# Side-chain swaps in a nanobody against bacterial glutaredoxin

The surface covered by this nanobody was a mostly helical patch of a bacterial glutaredoxin, where leucines, a methionine and tyrosines lay among charged side chains and asparagine-bearing loops.

Target sequence: MNKAIVYTSATCPYCVKAKRLLQMLNIEFEEINCDENFDEMCANLSQKYNQPCISTVPQIIINDNYVGGYDDLEHLYKTNELDRILN

Starting nanobody: QVQLVESGGALVQPGGSLRLSCAASGFTFKYSVFRWYRQAPGKEREWVAGIGFTNNNSKYEDSVKGRFTISRDDARNTVYLQMNSLKPEDTAVYYCAKVEYGPDEDNIFYWGQGTQVTVSS

The predicted pose of the binder on its target:
């Protein structure tokens, strides 16, 4: 089974777009709302995935692979690269 | 040109089984996701099951969960719907669909012609 995590905020149009794309692709995901701990989330993700400065939502992880934001997810879909990180 | 051709629909008794096939052509099957829909007379077309890029990525409408199994065979460019423990309520035309992500968040659907399933004693 594929597992994704989407870090979101309540007023985030690109978070909605990211969730819709994952739903269309039948990729199961857990949503983690970061409204009250945004800076902590950014620091933790930057450290865990060795990124220089995560500072936005959505942040998308698929099968423990760091994808990035919505534009990054959409790019992987449109270039047929998603199958490389899915089981 | 995207083509989806369903087959395998038949008249069966309650409790019976059927396997529907959806033969796909005109696009790269491996990079596509698929769904099964059904439409009973006088009703709206309704989602039944969906499959992502692999057989491990399936989802089902609650009333068919545990009875129906969607699958894909990338070598044969074919999507299947195995239907077990069929009930009269499953009587419908079953449609295979290919789904693409549209430019403004709208999904784009390509439909087959449908195959009739009738569950009756």

All structures and binding outcomes here came from computation, and none was measured. Each mutant was compared with the template, meaning the best design up to that point. Numbering runs sequentially along each chain and follows no antibody scheme.

## Y31P and G52R

The first mutant changed binder Y31 in CDR1, which rested against target N80, and G52 in CDR2, which grazed target L25 and N26. It was predicted to bind more weakly. No reliable pose emerged. Proline may have distorted CDR1 or arginine may have lacked room, but the effects could not be separated.

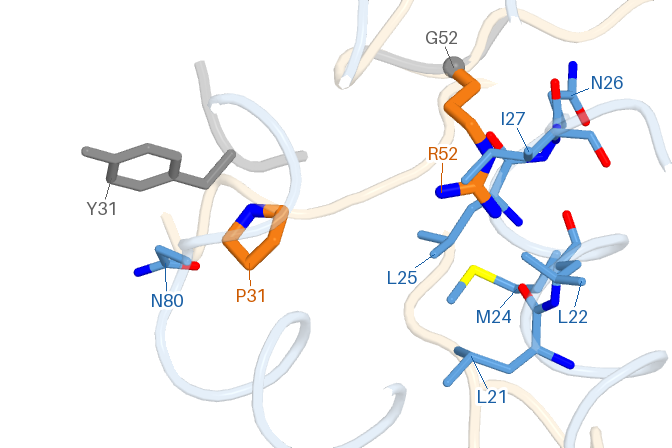
G52R and Y31P laid onto the template's pose near target L25, N26 and N80, with old side chains gray, new ones orange and target residues blue. Here and below, any dashes link polar atoms that lie close in one sampled model; the description keeps to bonds found in a majority of the models.

## R35S

Binder R35 in CDR1 made a hydrogen bond to the backbone of target M24. With serine there, predicted affinity fell. The binding geometry was uncertain, but serine was probably too short to span the same gap.

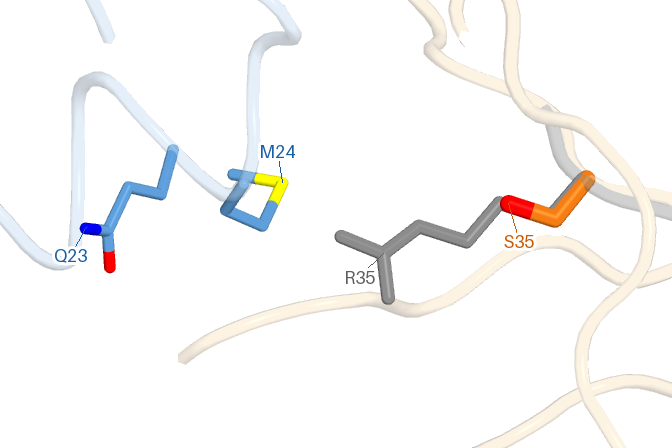
R35S overlaid on the template's pose, beside target Q23 and M24.

## K59E and Y101E

Binder K59 in CDR2 lay against target N26. Y101 in CDR3 contacted target L21, M24 and Y77, with hydrogen bonds to Y70 and, through its own backbone, to Y77. Turning both into glutamate left predicted affinity about the same, and the template stayed.

E59 only brushed N26. E101 kept both hydrogen bonds and the Y77 contact, although it sat near the like charge of target E74. Those retained interactions may explain why losing the ring was tolerated in this pair.

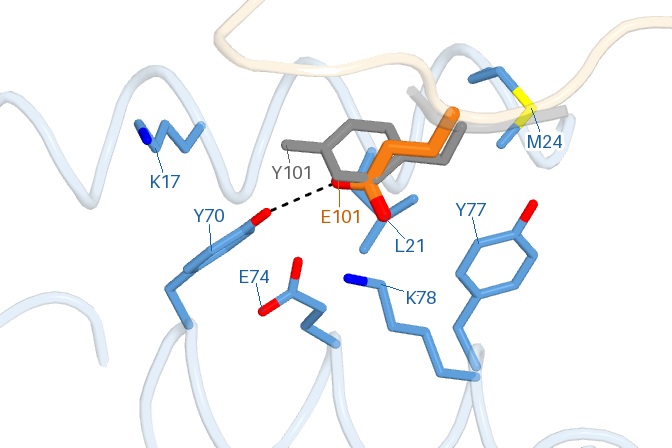
Y101E among target L21, M24, Y70, E74 and Y77.

## R35L

Leucine replaced binder R35, the hydrogen-bond partner of the target's M24 backbone. This mutant came out behind in the prediction and could not be placed with confidence. A hydrocarbon side chain cannot donate a hydrogen bond, which was a likely cost.

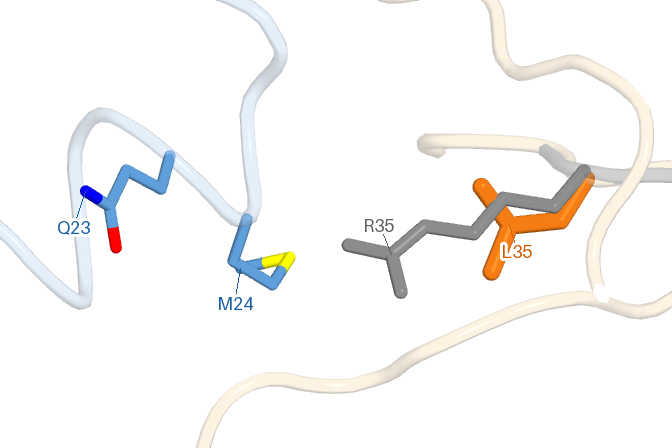
R35L set on the template's pose near target Q23 and M24.

## R35E

The next swap reversed the charge at binder position 35, where arginine reached the main chain of target M24. It was predicted to destabilize the complex. There was no dependable structure to inspect, though a carboxylate would be a poor partner for a backbone carbonyl, since both accept hydrogen bonds.

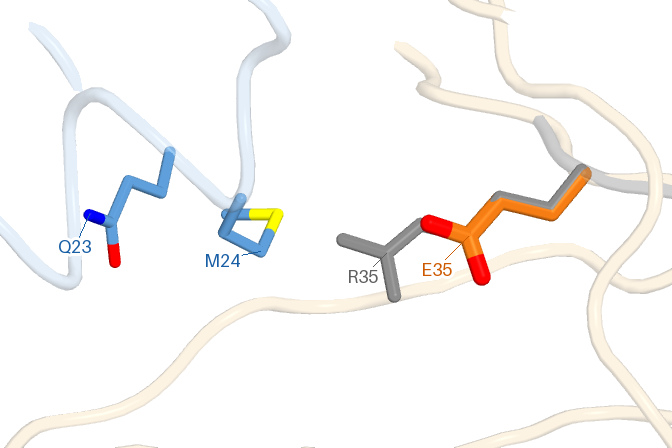
R35E superimposed on the template's pose, with target Q23 and M24.

## Y31W

Binder Y31, which leaned on target N80, was enlarged to tryptophan. Predicted affinity decreased, and the new contacts were uncertain. Aromatic character alone seemed insufficient, perhaps because the wider ring fitted poorly against this target loop.

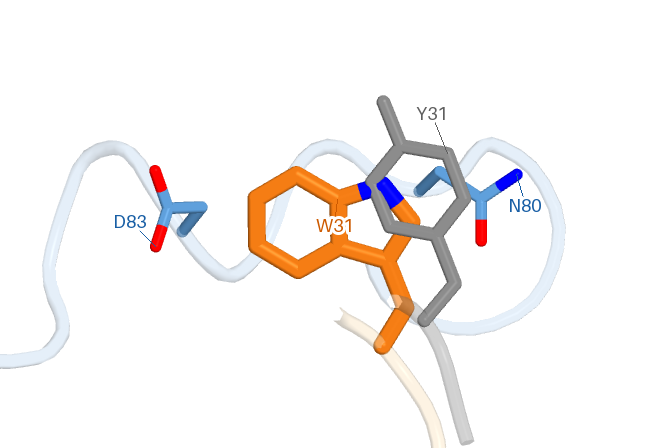
Y31W beside target N80 and D83.

## V99W

In CDR3, binder V99 sat against target M24. A tryptophan mutant at this position was predicted to bind more weakly. It had no convincing pose, but an indole may simply have been too large for the space valine filled.

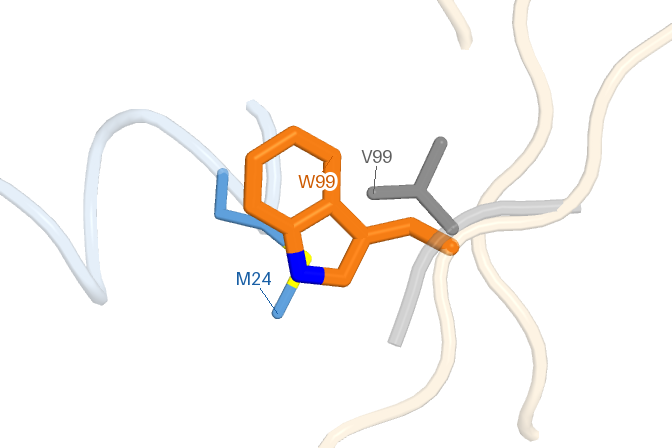
V99W placed on the template's pose next to target M24.

## G52L

Binder G52, in light contact with target L25 and N26, was swapped on its own for leucine. The mutant came out behind in the prediction, with its placement unresolved. Glycine may have allowed a close approach, or a backbone shape, that a bulky residue could not.

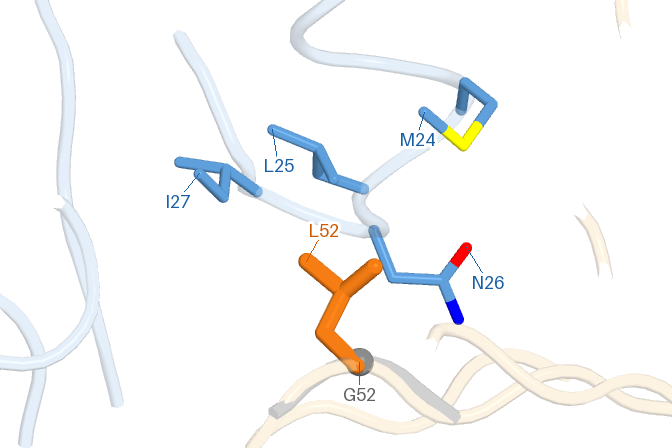
G52L laid onto the template's pose by target M24, L25, N26 and I27.

## R35I

Isoleucine took the place of binder R35, which bonded to the backbone of target M24. Predicted affinity fell. No trustworthy pose was available, but like leucine, this branched side chain offered no donor, and it probably left the backbone without a partner.

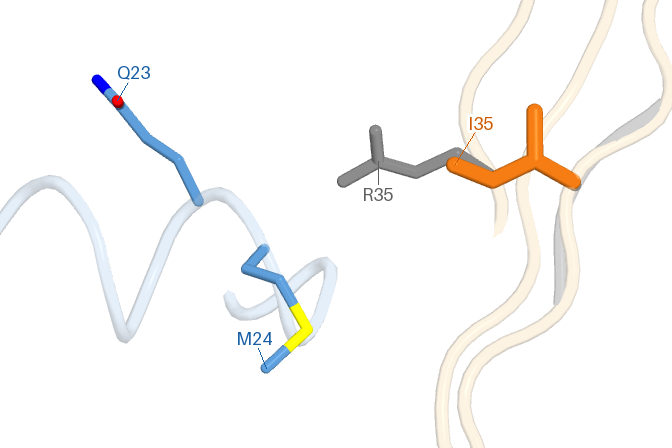
R35I overlaid on the template's pose near target Q23 and M24.

## R35Y

Tyrosine was also tried in place of binder R35, opposite the backbone of target M24. This mutant was predicted to bind more tightly and became the template.

Y35 kept the hydrogen bond. Elsewhere, binder V33 gained contact with M24, and binder N57 traded its bond to target N2 for one to the L25 backbone and a contact with N26. Binder Y101 lost its packing against target M24, as did E105 against target K17. Of the residues tried at position 35, only arginine and tyrosine combined long reach with a donor group. Tyrosine's advantage may have been its rigidity, or the lower cost of burying a neutral group.

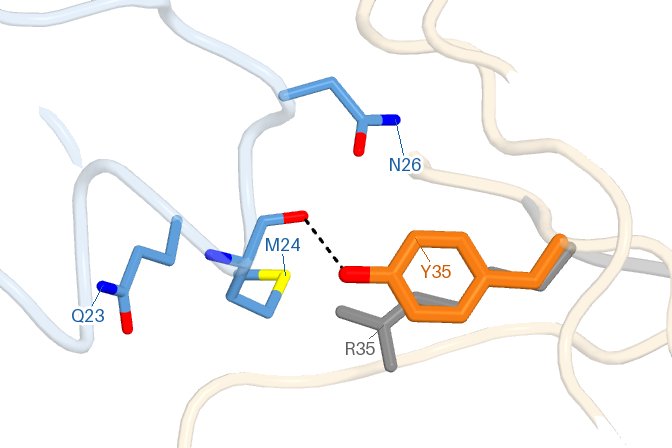
R35Y with target Q23, M24 and N26.

## N107S

On the Y35 template, binder N107 in CDR3 touched target M24 and was shortened to serine. Predicted affinity fell sharply, and no reliable arrangement of the complex emerged. Serine may have left the methionine less covered, although that contact alone hardly explained so large a drop.

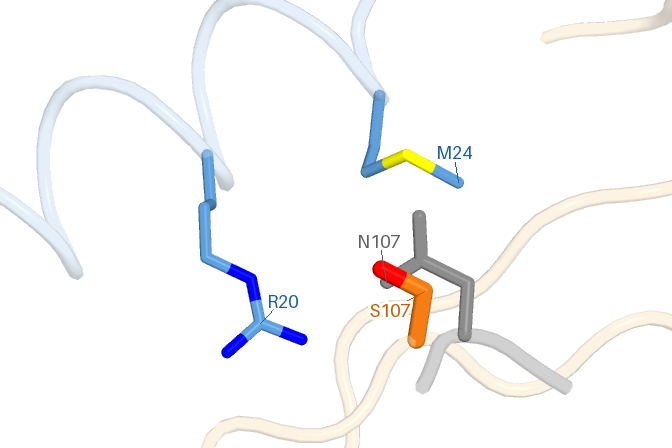
N107S near target R20 and M24.

## I51L and Y101N

This mutant changed binder I51 in CDR2, which skimmed target N26, together with Y101. The tyrosine now lay against target R20, L21, Y70 and Y77, with hydrogen bonds to Y70, Y77 and the K17 backbone. The pair came out far behind in the prediction.

Its contacts could not be assigned. Losing the ring was a possible cause, but the earlier mutant containing Y101E had held level without one, so I51L or the changed template could also have mattered.

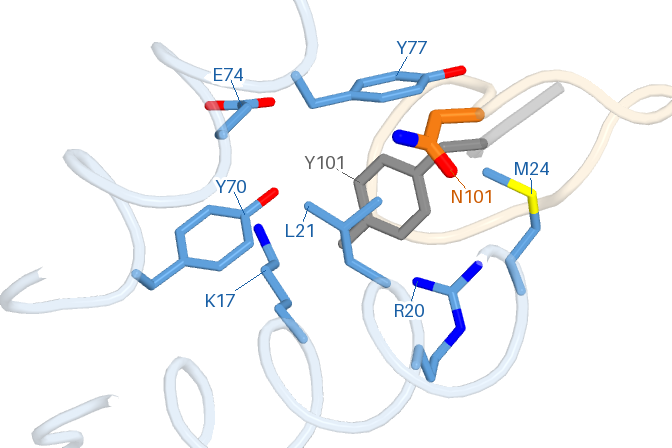
Y101N set on the template's pose among target R20, L21, Y70 and Y77.

## N57L

Binder N57 in CDR2, which bonded to the backbone of target L25 and touched N26, was swapped for leucine. Predicted affinity rose substantially, and L57 joined Y35 in the template.

The leucine nestled against target N2, I27 and L86, while its backbone made a hydrogen bond to N26. New bonds also linked binder N56 to the target's N87 backbone and binder Y101 to target R20. Covering the nonpolar I27 and L86 side chains was probably worth more than the asparagine's hydrogen bond, for which water could compete.

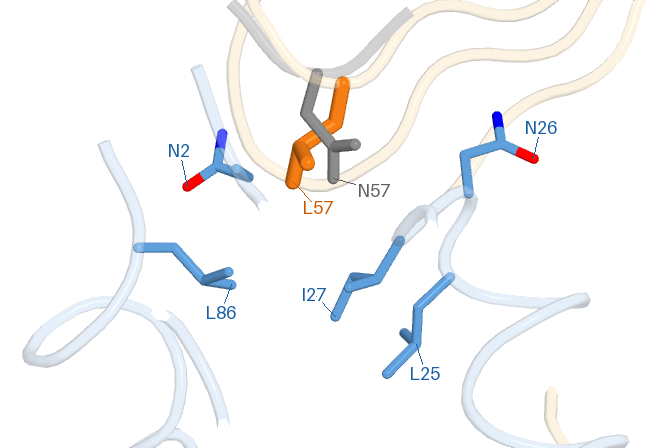
N57L with target N2, L25, N26, I27 and L86.

## G50A

Binder G50 in CDR2 used its backbone to hydrogen-bond with target N26. Adding a methyl group by swapping in alanine was predicted to destabilize the complex. A50 lost the bond and made only glancing contact with N26, suggesting that even a small side chain hindered the approach.

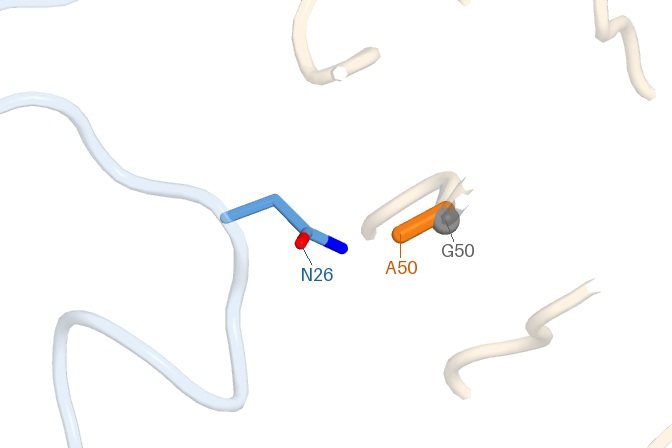
G50A next to target N26.

## G52L with Y35 and L57 in place

Leucine was tried again at binder G52, which still lightly touched target L25 and N26. The mutant was predicted to bind far more weakly than this template and had no well-defined pose. Losses in both backgrounds supported the idea that there was little room here.

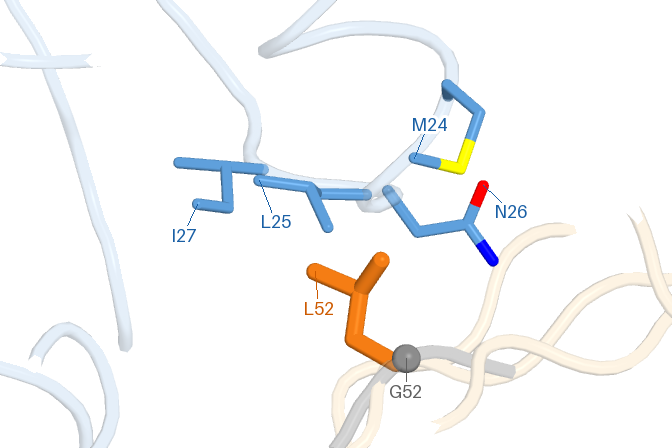
G52L superimposed on the template's pose near target L25 and N26.

## F53R and L57S

In CDR2, binder F53 contacted target L25, Y77, L82 and L86, while L57 covered target N2, I27 and L86. Changing them to arginine and serine made predicted affinity decrease steeply. The resulting geometry was uncertain. Both swaps removed nonpolar surface facing a leucine-rich patch, a plausible cause, but neither could be blamed individually.

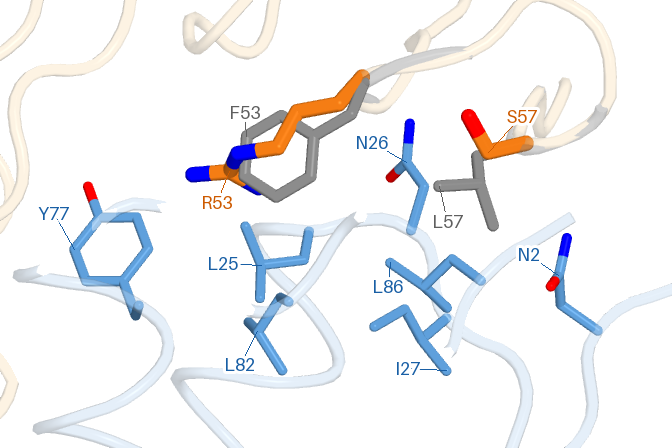
F53R and L57S laid onto the template's pose by target L25, I27, L82 and L86.

## L57E

Glutamate replaced binder L57 at its seat against target N2, I27 and L86. This mutant came out far behind in the prediction.

E57 touched and hydrogen-bonded to N2 but no longer covered I27 or L86. Binder G50 and Y101 also lost their bonds to target N26 and R20, respectively, and binder T54 lost its packing against target N87. As with asparagine, a polar contact appeared to be a poor substitute for hydrophobic burial.

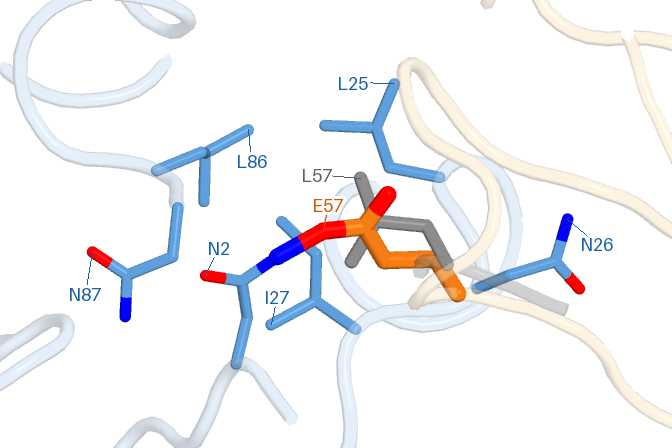
L57E among target N2, N26, I27, L86 and N87.

## Y101F and E105Y

Binder Y101 lay among target R20, L21, Y70 and Y77, with hydrogen bonds to R20, Y70, Y77 and the K17 backbone. E105, also in CDR3, bonded through its backbone to target R20. Swapping them for phenylalanine and tyrosine, respectively, was predicted to stabilize the complex, and both swaps were carried forward.

F101 kept the packing and its backbone bond to Y77, gave up the other hydrogen bonds, and added contact with target M24. Y105 settled against target K17 and Y70. Binder D106 gained a salt bridge to R20, while binder G102 lost a backbone bond to it. Broader aromatic packing and the new charge pair may have outweighed the lost bonds, but neither swap was tested alone.

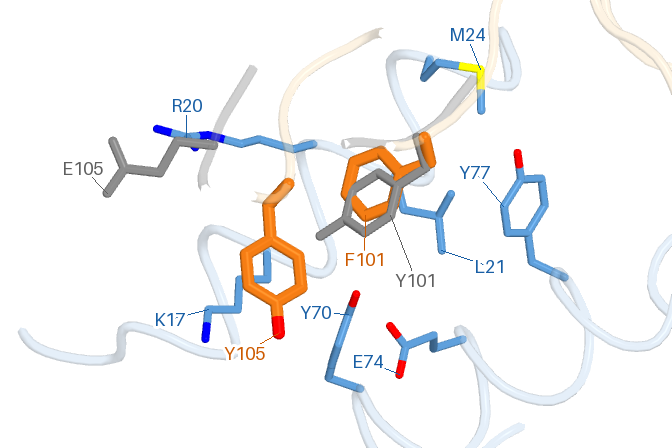
Y101F and E105Y with target K17, R20, M24, Y70 and Y77.

## V99L

Binder V99, still resting on target M24, was lengthened to leucine. The mutant was predicted to bind much more weakly, so valine stayed. No firm pose was obtained. Together with V99W, this suggested a snug site where even one more carbon, or different branching, was hard to accommodate.

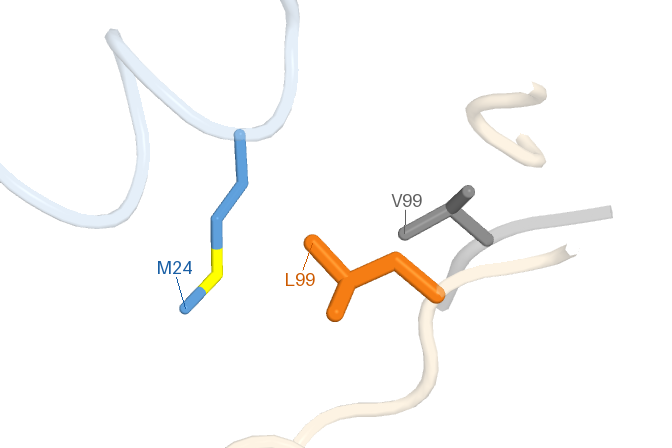
V99L overlaid on the template's pose beside target M24.

## R35Y, N57L, Y101F and E105Y together

The best design in the series carried these four swaps. It came out far ahead of the starting nanobody in the prediction, with moderate confidence in its modelled interface.

Final sequence: QVQLVESGGALVQPGGSLRLSCAASGFTFKYSVFYWYRQAPGKEREWVAGIGFTNNLSKYEDSVKGRFTISRDDARNTVYLQMNSLKPEDTAVYYCAKVEFGPDYDNIFYWGQGTQVTVSS

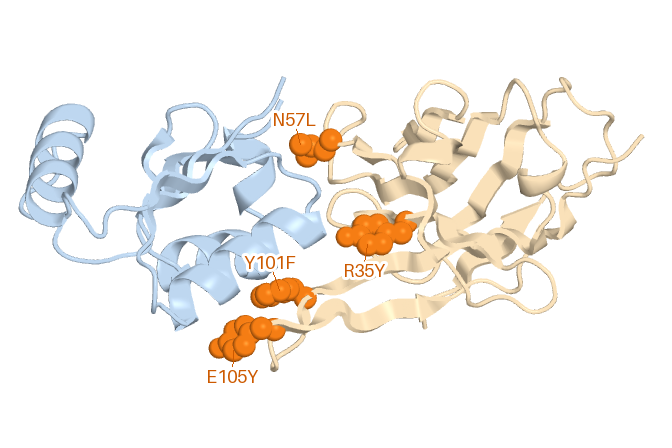
The whole final complex, with the target pale blue, the binder pale orange and side chains that differ from the start as orange spheres.

## What the predictions favored against this target

The predictions favored nonpolar cover on either side of target M24 and L25. In CDR2, that meant leucine at binder position 57 against target I27 and L86, alongside F53 on target L25, L82 and L86. In CDR3, it meant the aromatic pair F101 and Y105 around target Y70, with binder D106 pairing with target R20. Binder K30 also formed a salt bridge with target D83, though its importance was never tested.

Target M24 was best served by a long hydrogen-bond donor at binder position 35, preferably tyrosine, reaching its backbone, and by V99 and N107 packed against it. Near target N26, the predictions preferred glycine at binder positions 50 and 52, and against target N80 they preferred tyrosine at position 31.

The changes to avoid, by the same predictions, were extra bulk at binder positions 31, 50, 52 and 99, a short or non-donating side chain at 35, serine at 107, and a polar or charged residue at 57.